Reading a minibinder's interface with Cas2

The target is the CRISPR-associated endoribonuclease Cas2 from a Chthonomonadales bacterium: MIPCPSAPTYIIAYDISDDRQRTRLAKMLLDYGDRIQHSVFEADLSDREAATILTDAEPFIGPTDSLRLYALCASCEDRVRSLGRTGPCDASDLLVV

The starting binder is a 63-residue helical miniprotein: RRERLLAVLVEMIREGRGEQAYDIFAYLFPNMSEEELQRRFQEALRSGDPEEYLRRLEREYAS

Computed backbone of the complex, before any changes:
Amino acid sequence: MIPCPSAPTYIIAYDISDDRQRTRLAKMLLDYGDRIQHSVFEADLSDREAATILTDAEPFIGPTDSLRLYALCASCEDRVRSLGRTGPCDASDLLVV
Amino acid sequence: RRERLLAVLVEMIREGRGEQAYDIFAYLFPNMSEEELQRRFQEALRSGDPEEYLRRLEREYAS
Repeated sequence: MIPCPSAPTYIIAYDISDDRQRTRLAKMLLDYGDRIQHSVFEADLSDREAATILTDAEPFIGPTDSLRLYALCASCEDRVRSLGRTGPCDASDLLVV
Repeated sequence: RRERLLAVLVEMIREGRGEQAYDIFAYLFPNMSEEELQRRFQEALRSGDPEEYLRRLEREYAS
């Protein structure tokens, strides 16, 4: 495979208290993927894109708010230790990313 | 795909993020009524082993 492997799938979950900022964040995330619940998106992201989302979302995140990315790709499952069911984890037991 | 989403749900419960976990729970079981969703989710939280409860429920639902 040439150097841009398929992007892993991420679940993006956010908790934003301000309605305006929540709407702005959701609109930004539509450029990357699909909304599957009110505050949950699914997107195929390269490592660079995931980092960009974290950087670009920061202005929407207030002191009580949060945004989290959970990698779902097979190659990324070892980095999401809290999946528990992945058994073959590298013994790390906390969400990476 | 459902298995990976269920794993995210379990992780959110372990982090104490029940509201977001409930959103994923509702997505995984779209045919359940809101009353059943709330009841089942609370049962999972009380169960002592929410991961096992949720994985059993997913298998029953998917069958």

The site lies mostly on the target's strands. The binder's first helix meets target Ile11, Arg68, Tyr70 and Leu72, while its second meets Tyr14, Ile36, Gln37 and Ser39. All structures and binding changes here are computed predictions, not observations.

Swapped residues are the binder's, and their contact partners are the target's. Each variant is compared with the working design, the best so far, and replaces it only if predicted to be better.

If we introduce phenylalanine in place of Glu3, leucine in place of Arg4 and glycine in place of Ala62, should we expect improvement? No, expect no meaningful change. Leu4, in the first helix, still rests on target Leu72 but loses arginine's hydrogen bond to its backbone, and the pose shifts. Positions 3 and 62 make no lasting contact. The starting design stays.

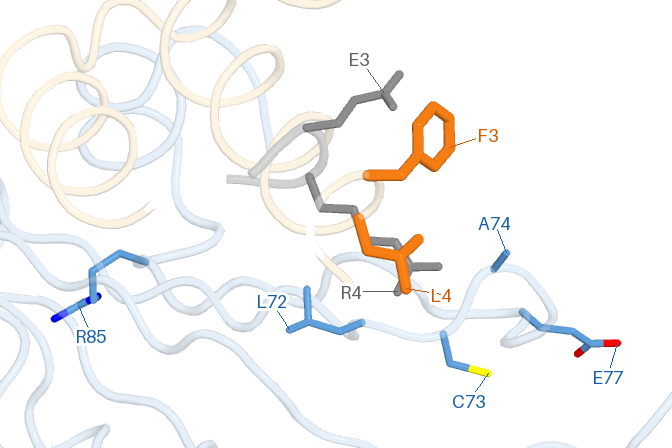
Leucine replacing Arg4 and phenylalanine replacing Glu3 near target Leu72 and Ala74, with old side chains gray, new ones orange and target residues blue. Throughout, dashed lines are the polar contacts of just the one model drawn; the discussion ignores those that don't recur across predictions.

Does isoleucine in place of Val8, with methionine in place of Arg17, help or hurt? It is predicted to help, and both are kept. Ile8 retains valine's contacts with target Ile11 and Tyr70. In the loop between the first two helices, Arg17 hydrogen-bonded to Ser66 but sat near the like-charged Arg68. Met17 lies against Ala13 and Arg68, plausibly relieving that repulsion. The pose shifts, and binder Gln20 settles against Ala13 and Tyr14.

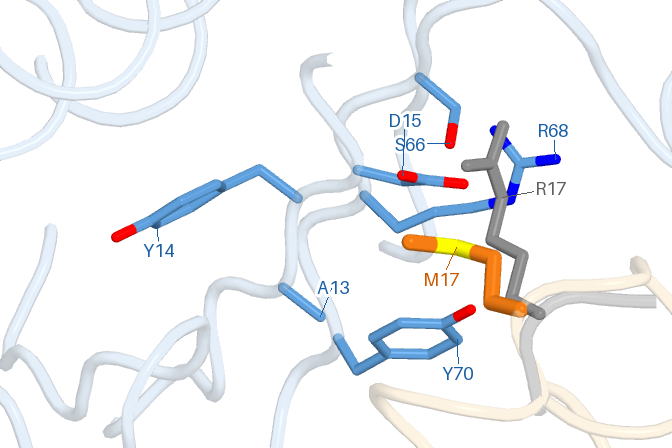
Methionine replacing Arg17 near target Ala13, Ser66 and Arg68, with the old binder laid onto the new pose.

Would I regret ordering methionine in place of Leu5, aspartate in place of Glu15 and glutamate in place of Asp23? No, predicted binding improves, and all three carry forward. Met5 still touches target Ile11 and Leu72, and binder Asp15 preserves the salt bridge to Arg68 and hydrogen bond to Tyr70. Glu23, in the second helix, adds contact with His38 and Ser39 and now hydrogen-bonds to Ser39's side chain as well as its backbone. Its longer reach may explain the gain.

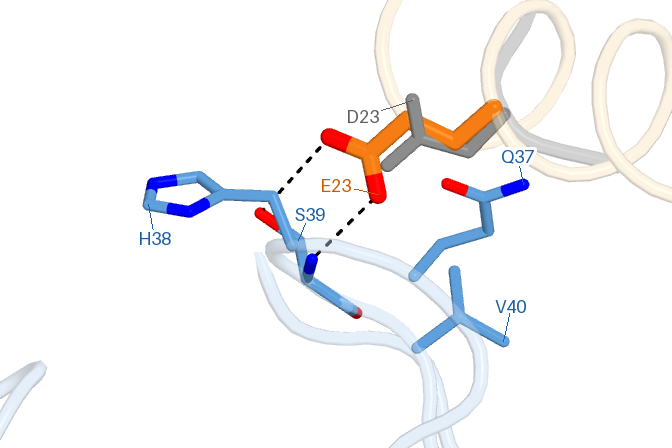
Glutamate replacing Asp23 beside target Gln37, His38, Ser39 and Val40.

How does complex formation respond to glutamine in place of both Arg4 and Glu11, with leucine in place of Glu51? It is predicted to be favored, so these swaps stay. Gln4 keeps the hydrogen bond to target Leu72's backbone but leaves Ala74, Gln11 still rests on Tyr70, and position 51 is off the interface. The contacts offer no clear explanation.

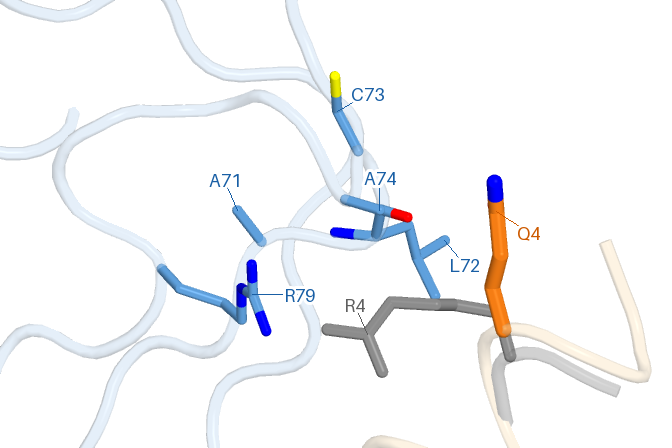
Glutamine replacing Arg4 near target Leu72 and Ala74.

Is a variant with threonine in place of Asp15, isoleucine in place of Gln20 and alanine in place of Glu23 predicted to strengthen or weaken binding? It is predicted to weaken it greatly, and no reliable pose emerges. The original side chains hydrogen-bonded to target Tyr70, Tyr14's backbone and Ser39, respectively. Isoleucine and alanine have no polar groups to offer, which may leave the binder poorly anchored.

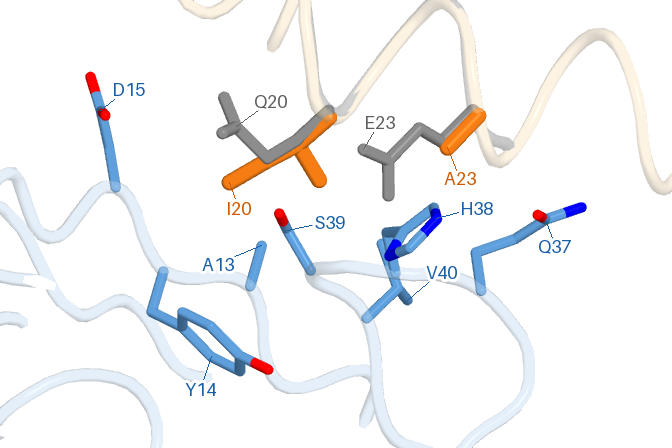
Isoleucine replacing Gln20 and alanine replacing Glu23 near target Tyr14 and Ser39, with the variant laid onto the earlier pose.

What is the net effect of glutamate in place of Arg1, valine in place of Gln20 and tyrosine in place of Glu23? A large loss in predicted binding. Reversing the first residue's charge removes its salt bridge to target Glu42. Val20 only grazes the surface where glutamine bonded to Tyr14, and Tyr23 lies against Gln37 and His38 without bonding to Ser39.

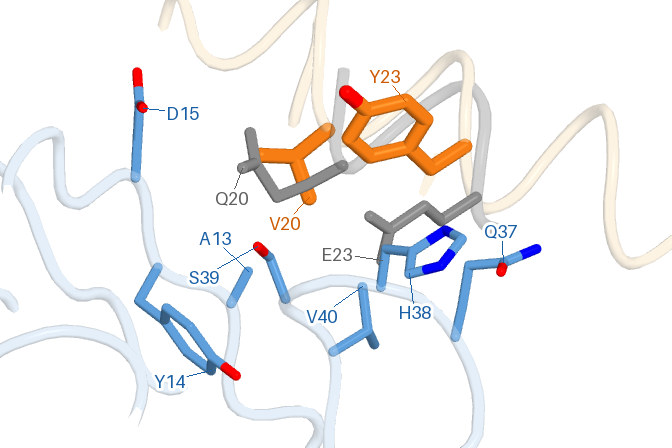
Tyrosine replacing Glu23 and valine replacing Gln20 near target Tyr14, Gln37 and Ser39.

Should we expect improvement from lysine in place of Arg14, glutamine in place of Asp15, arginine in place of Glu23 and aspartate in place of Tyr27? No, expect a steep decline. Position 14 had little contact to lose, and Gln15 still bonds to target Tyr70. The likelier costs lie in the second helix: Arg23 loses Ser39 and Val40, while Asp27 trades the ring's packing against Ile36 and Gln37 for a hydrogen bond to Gln37.

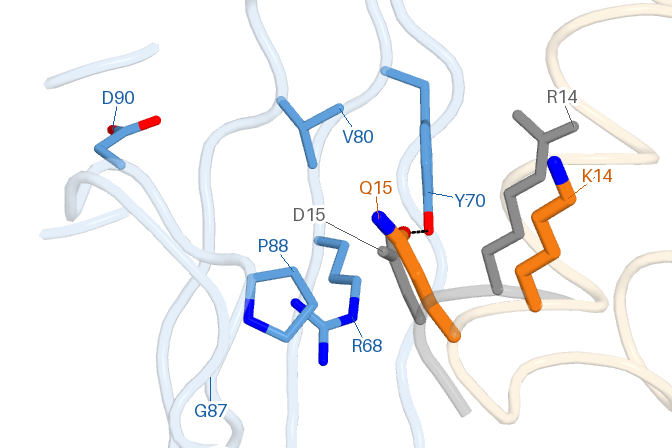
Glutamine replacing Asp15 and lysine replacing Arg14 near target Arg68, Tyr70 and Pro88.

Do alanine in place of Met5, methionine in place of Arg14, valine in place of Asp15 and leucine in place of Tyr27 help or hurt? They are predicted to hurt badly, leaving no trustworthy pose. Alanine may be too short to cover target Ile11, valine cannot reproduce aspartate's hydrogen bond to Tyr70, and the ring against Ile36 and Gln37 is gone. Any of these could contribute.

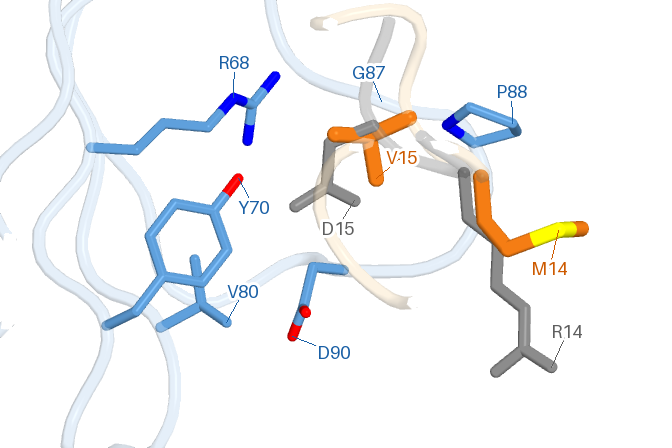
Valine replacing Asp15 and methionine replacing Arg14 near target Arg68 and Tyr70, with the variant laid onto the earlier pose.

Would I regret ordering histidine in place of Arg14, asparagine in place of Asp15 and arginine in place of Glu23? Probably, as predicted binding gets worse. His14 remains peripheral, and Asn15 keeps the bond to target Tyr70 but has no charge to complement Arg68. Arg23 bonds to His38's backbone, which apparently does not make up for leaving Ser39 and Val40.

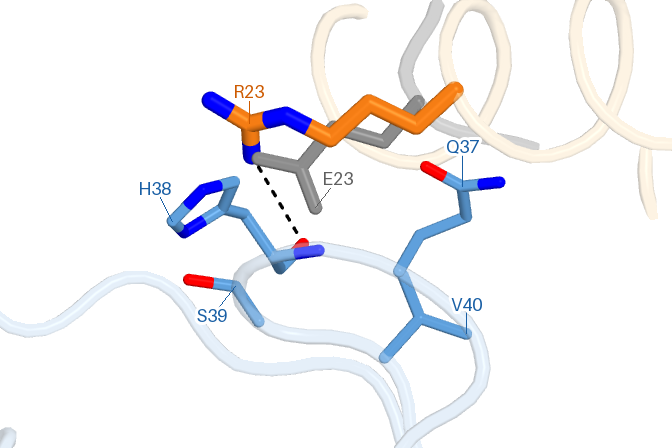
Arginine replacing Glu23 beside target Gln37, His38 and Ser39.

What happens to complex formation with glutamine in place of Arg1, methionine in place of Gln20 and alanine in place of Glu23? It is predicted to be strongly disfavored. Gln1 touches target Leu72 instead of pairing with Glu42, and Ala23 contacts only Gln37. Met20 covers more surface than glutamine but loses the bond to Tyr14's backbone. Extra packing seems a poor trade for these polar links.

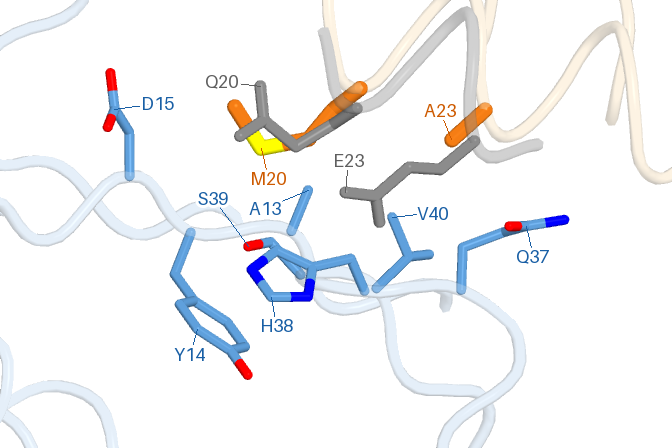
Methionine replacing Gln20 and alanine replacing Glu23 near target Tyr14, Ser39 and Val40.

Should binding strengthen or weaken with glutamine in place of Arg2, tyrosine in place of Glu3, valine in place of Ile24 and leucine in place of Ala44? It is predicted to strengthen, and all four join the working design. Only position 24 steadily touches the target, where valine meets Val40 just as isoleucine did. The contacts leave this gain unexplained.

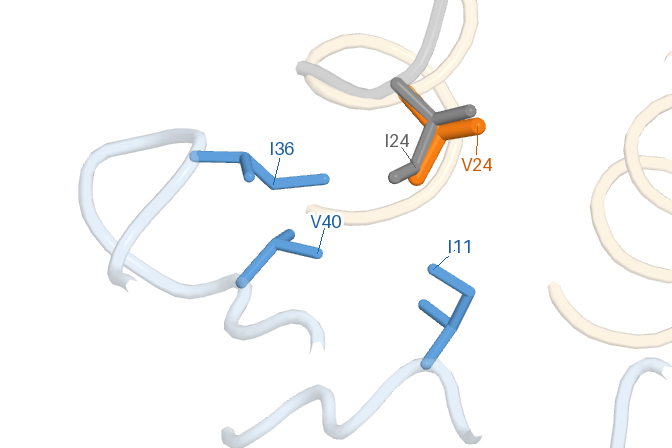
Valine replacing Ile24 near target Ile11, Ile36 and Val40.

What is the net effect of phenylalanine in place of both Gln11 and Tyr27? A loss in predicted binding. Phe11 still meets target Tyr70, and Phe27 still meets Ile36 and Gln37. The pose shifts and binder Met17 loses touch with target Asp15, but the contacts do not show which swap is responsible.

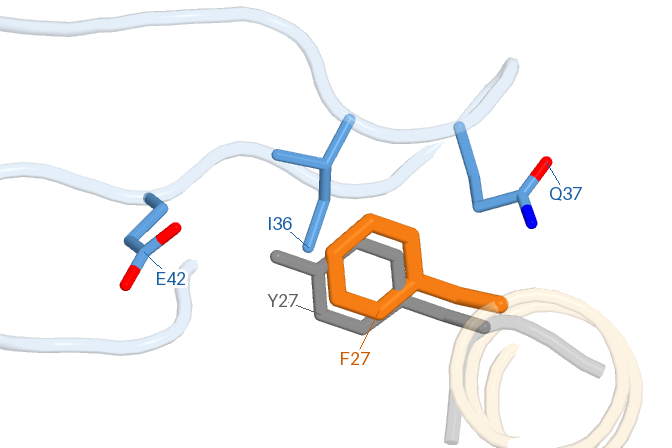
Phenylalanine replacing Tyr27 near target Ile36, Gln37 and Glu42.

If we introduce phenylalanine in place of Met17, arginine in place of Gln20 and leucine in place of Tyr27, should the binder improve? No, expect a sharp decline. Arg20 gains a salt bridge to target Asp15 but abandons Tyr14. Phe17 loses Ser66, Leu27 loses Gln37, and the unchanged Glu23 loses its bond to Ser39's side chain. The new charge pair seems unable to offset these losses.

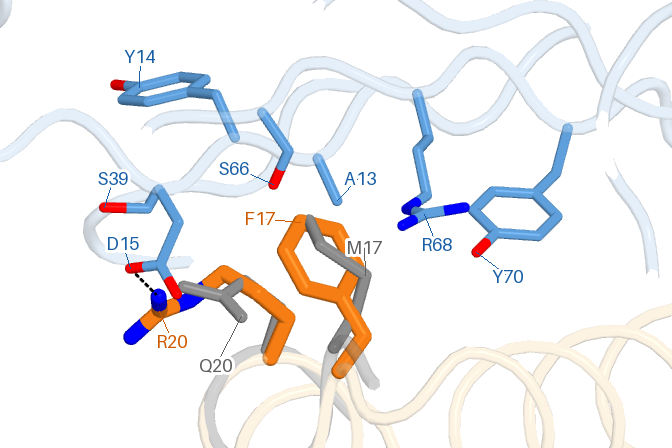
Phenylalanine replacing Met17 and arginine replacing Gln20 near target Tyr14, Asp15 and Ser66.

Do valine in place of Ile8, glutamate in place of Asp15 and isoleucine in place of Met17 help or hurt? They are predicted to hurt. Val8 keeps the same partners, and Glu15 still bonds to target Arg68 and Tyr70. Ile17, however, touches only those two, giving up Ala13, Tyr14, Asp15 and Ser66. Methionine's longer, flexible chain probably spans this patch better.

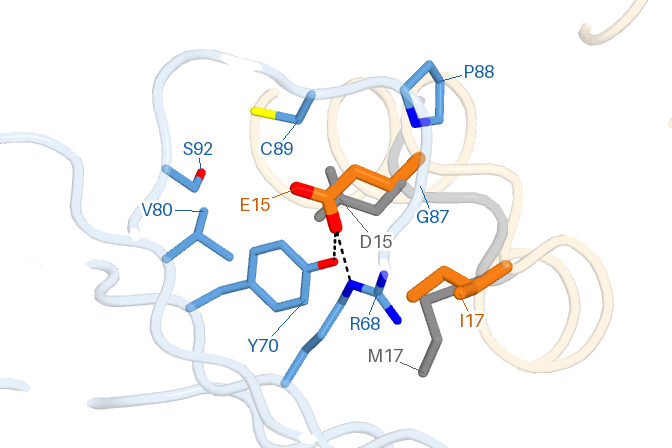
Glutamate replacing Asp15 and isoleucine replacing Met17 near target Arg68 and Tyr70.

Would I regret ordering tyrosine in place of Gln4 and tryptophan in place of Gln20? Probably, since predicted binding falls sharply and no dependable pose is found. Gln4 rested on target Leu72, while Gln20 fitted among Ala13, Tyr14 and Ser39. Tryptophan may be too bulky there, though the tyrosine could also be responsible.

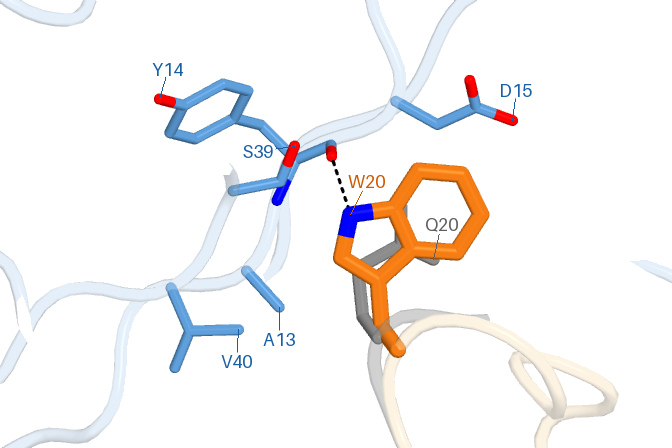
Tryptophan replacing Gln20 near target Ala13, Tyr14 and Ser39.

How does complex formation fare with threonine in place of Ile8 and histidine in place of Glu23? It is predicted to be disfavored. Thr8 keeps its partners but brings a hydroxyl to the largely nonpolar patch of target Ile11, Tyr70 and Leu72. His23 touches Gln37 and His38 without any of glutamate's hydrogen bonds. Both changes are plausible costs.

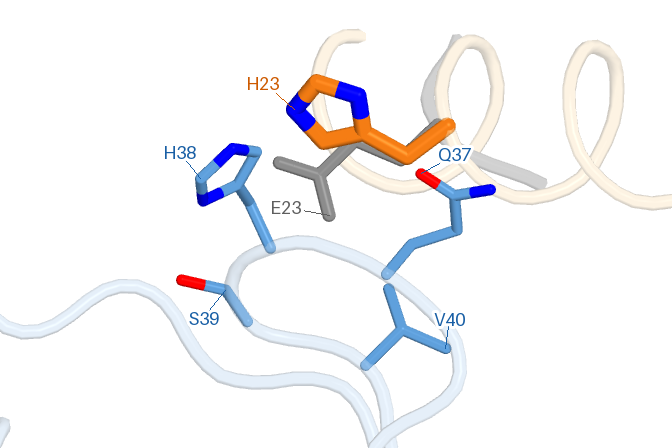
Histidine replacing Glu23 beside target Gln37, His38 and Ser39.

Will leucine in place of Phe25, lysine in place of Pro50 and arginine in place of Glu60 strengthen or weaken binding? They are predicted to strengthen it, and are kept. None has a lasting target contact before or after. Changes to the binder's own fold or overall charge might matter, but the interface gives no explanation.

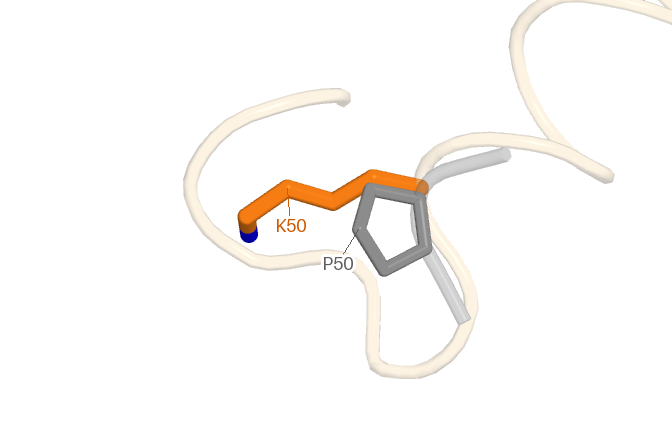
Lysine replacing Pro50, with no target residue close enough to be drawn.

What is the net effect of alanine in place of Gln4, arginine in place of Gly16 and aspartate in place of Glu23? A large predicted loss in binding. Ala4 still touches target Leu72, but Arg16 puts a positive charge near Arg85, where glycine only brushed the surface. The shorter Asp23 holds Gln37 while losing His38, Ser39 and Val40, and binder Arg1 loses its salt bridge. Repulsion and reduced reach may both contribute.

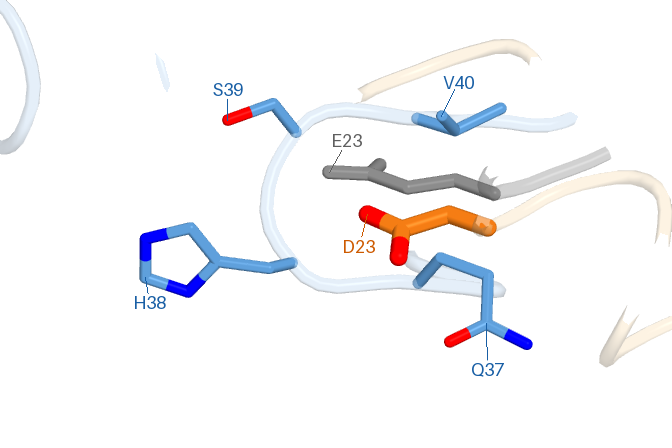
Aspartate replacing Glu23 beside target Gln37, Ser39 and Val40.

Should we expect improvement from arginine in place of Gln4, valine in place of Ala7, phenylalanine in place of Glu23 and glutamate in place of Tyr27? No, expect a large decline. Arg4 adds contact with target Ala74, and Val7 stays off the interface. Phe23 loses glutamate's hydrogen bonds, while Glu27 bonds to Gln37 but leaves Ile36 uncovered. These second-helix losses are the likeliest cause.

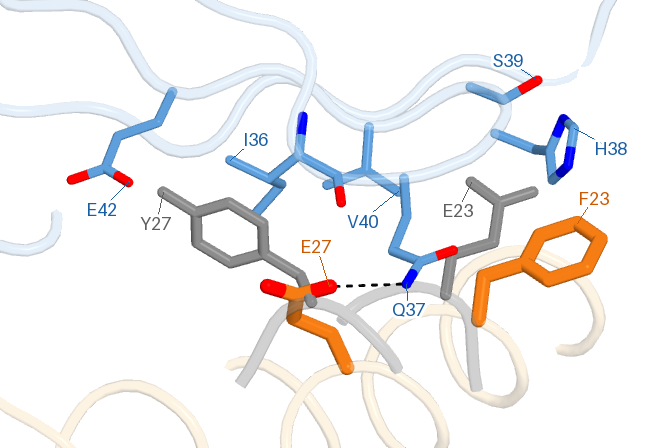
Phenylalanine replacing Glu23 and glutamate replacing Tyr27 near target Ile36, Gln37 and Ser39.

The best design is the working design that last gained Leu25, Lys50 and Arg60. It is predicted to bind far better than the start, with a confidently modelled interface: RQYQMLAILVQMIRDGMGEQAYEVLAYLFPNMSEEELQRRFQELLRSGDKLEYLRRLERRYAS

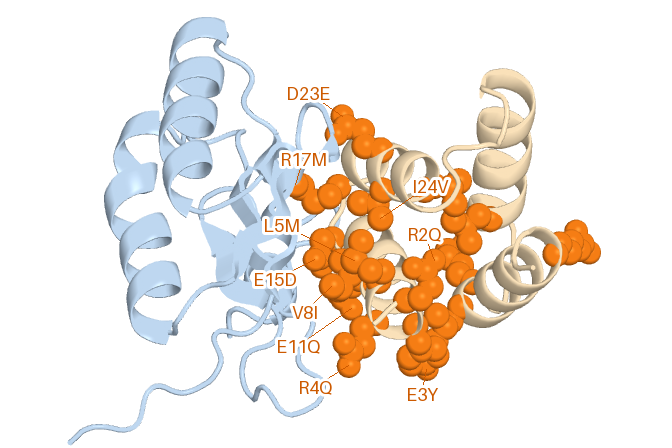
The whole final complex, with the target pale blue, the binder pale orange and side chains that differ from the start as orange spheres.

Because swaps always came in groups, each position's preference is an inference. The predictions favor nonpolar Met5, Ile8 and Met12 over the target patch of Ile11, Tyr70 and Leu72, with Arg1 paired to target Glu42. Binder position 15 suits a short acid beside target Arg68 and Tyr70, and position 17 a flexible, uncharged methionine.

In the second helix, the predictions favor Gln20 bonding to target Tyr14's backbone and Glu23 reaching Ser39, since every variant that replaces either fares worse. Val24 covers target Val40, and tyrosine is the preferred side chain against Ile36 and Gln37. The predictions argue against trading the hydrogen bonds at positions 15, 20 and 23 for nonpolar bulk, putting an acid at 27, or placing positive charge near the target's Arg68 and Arg85.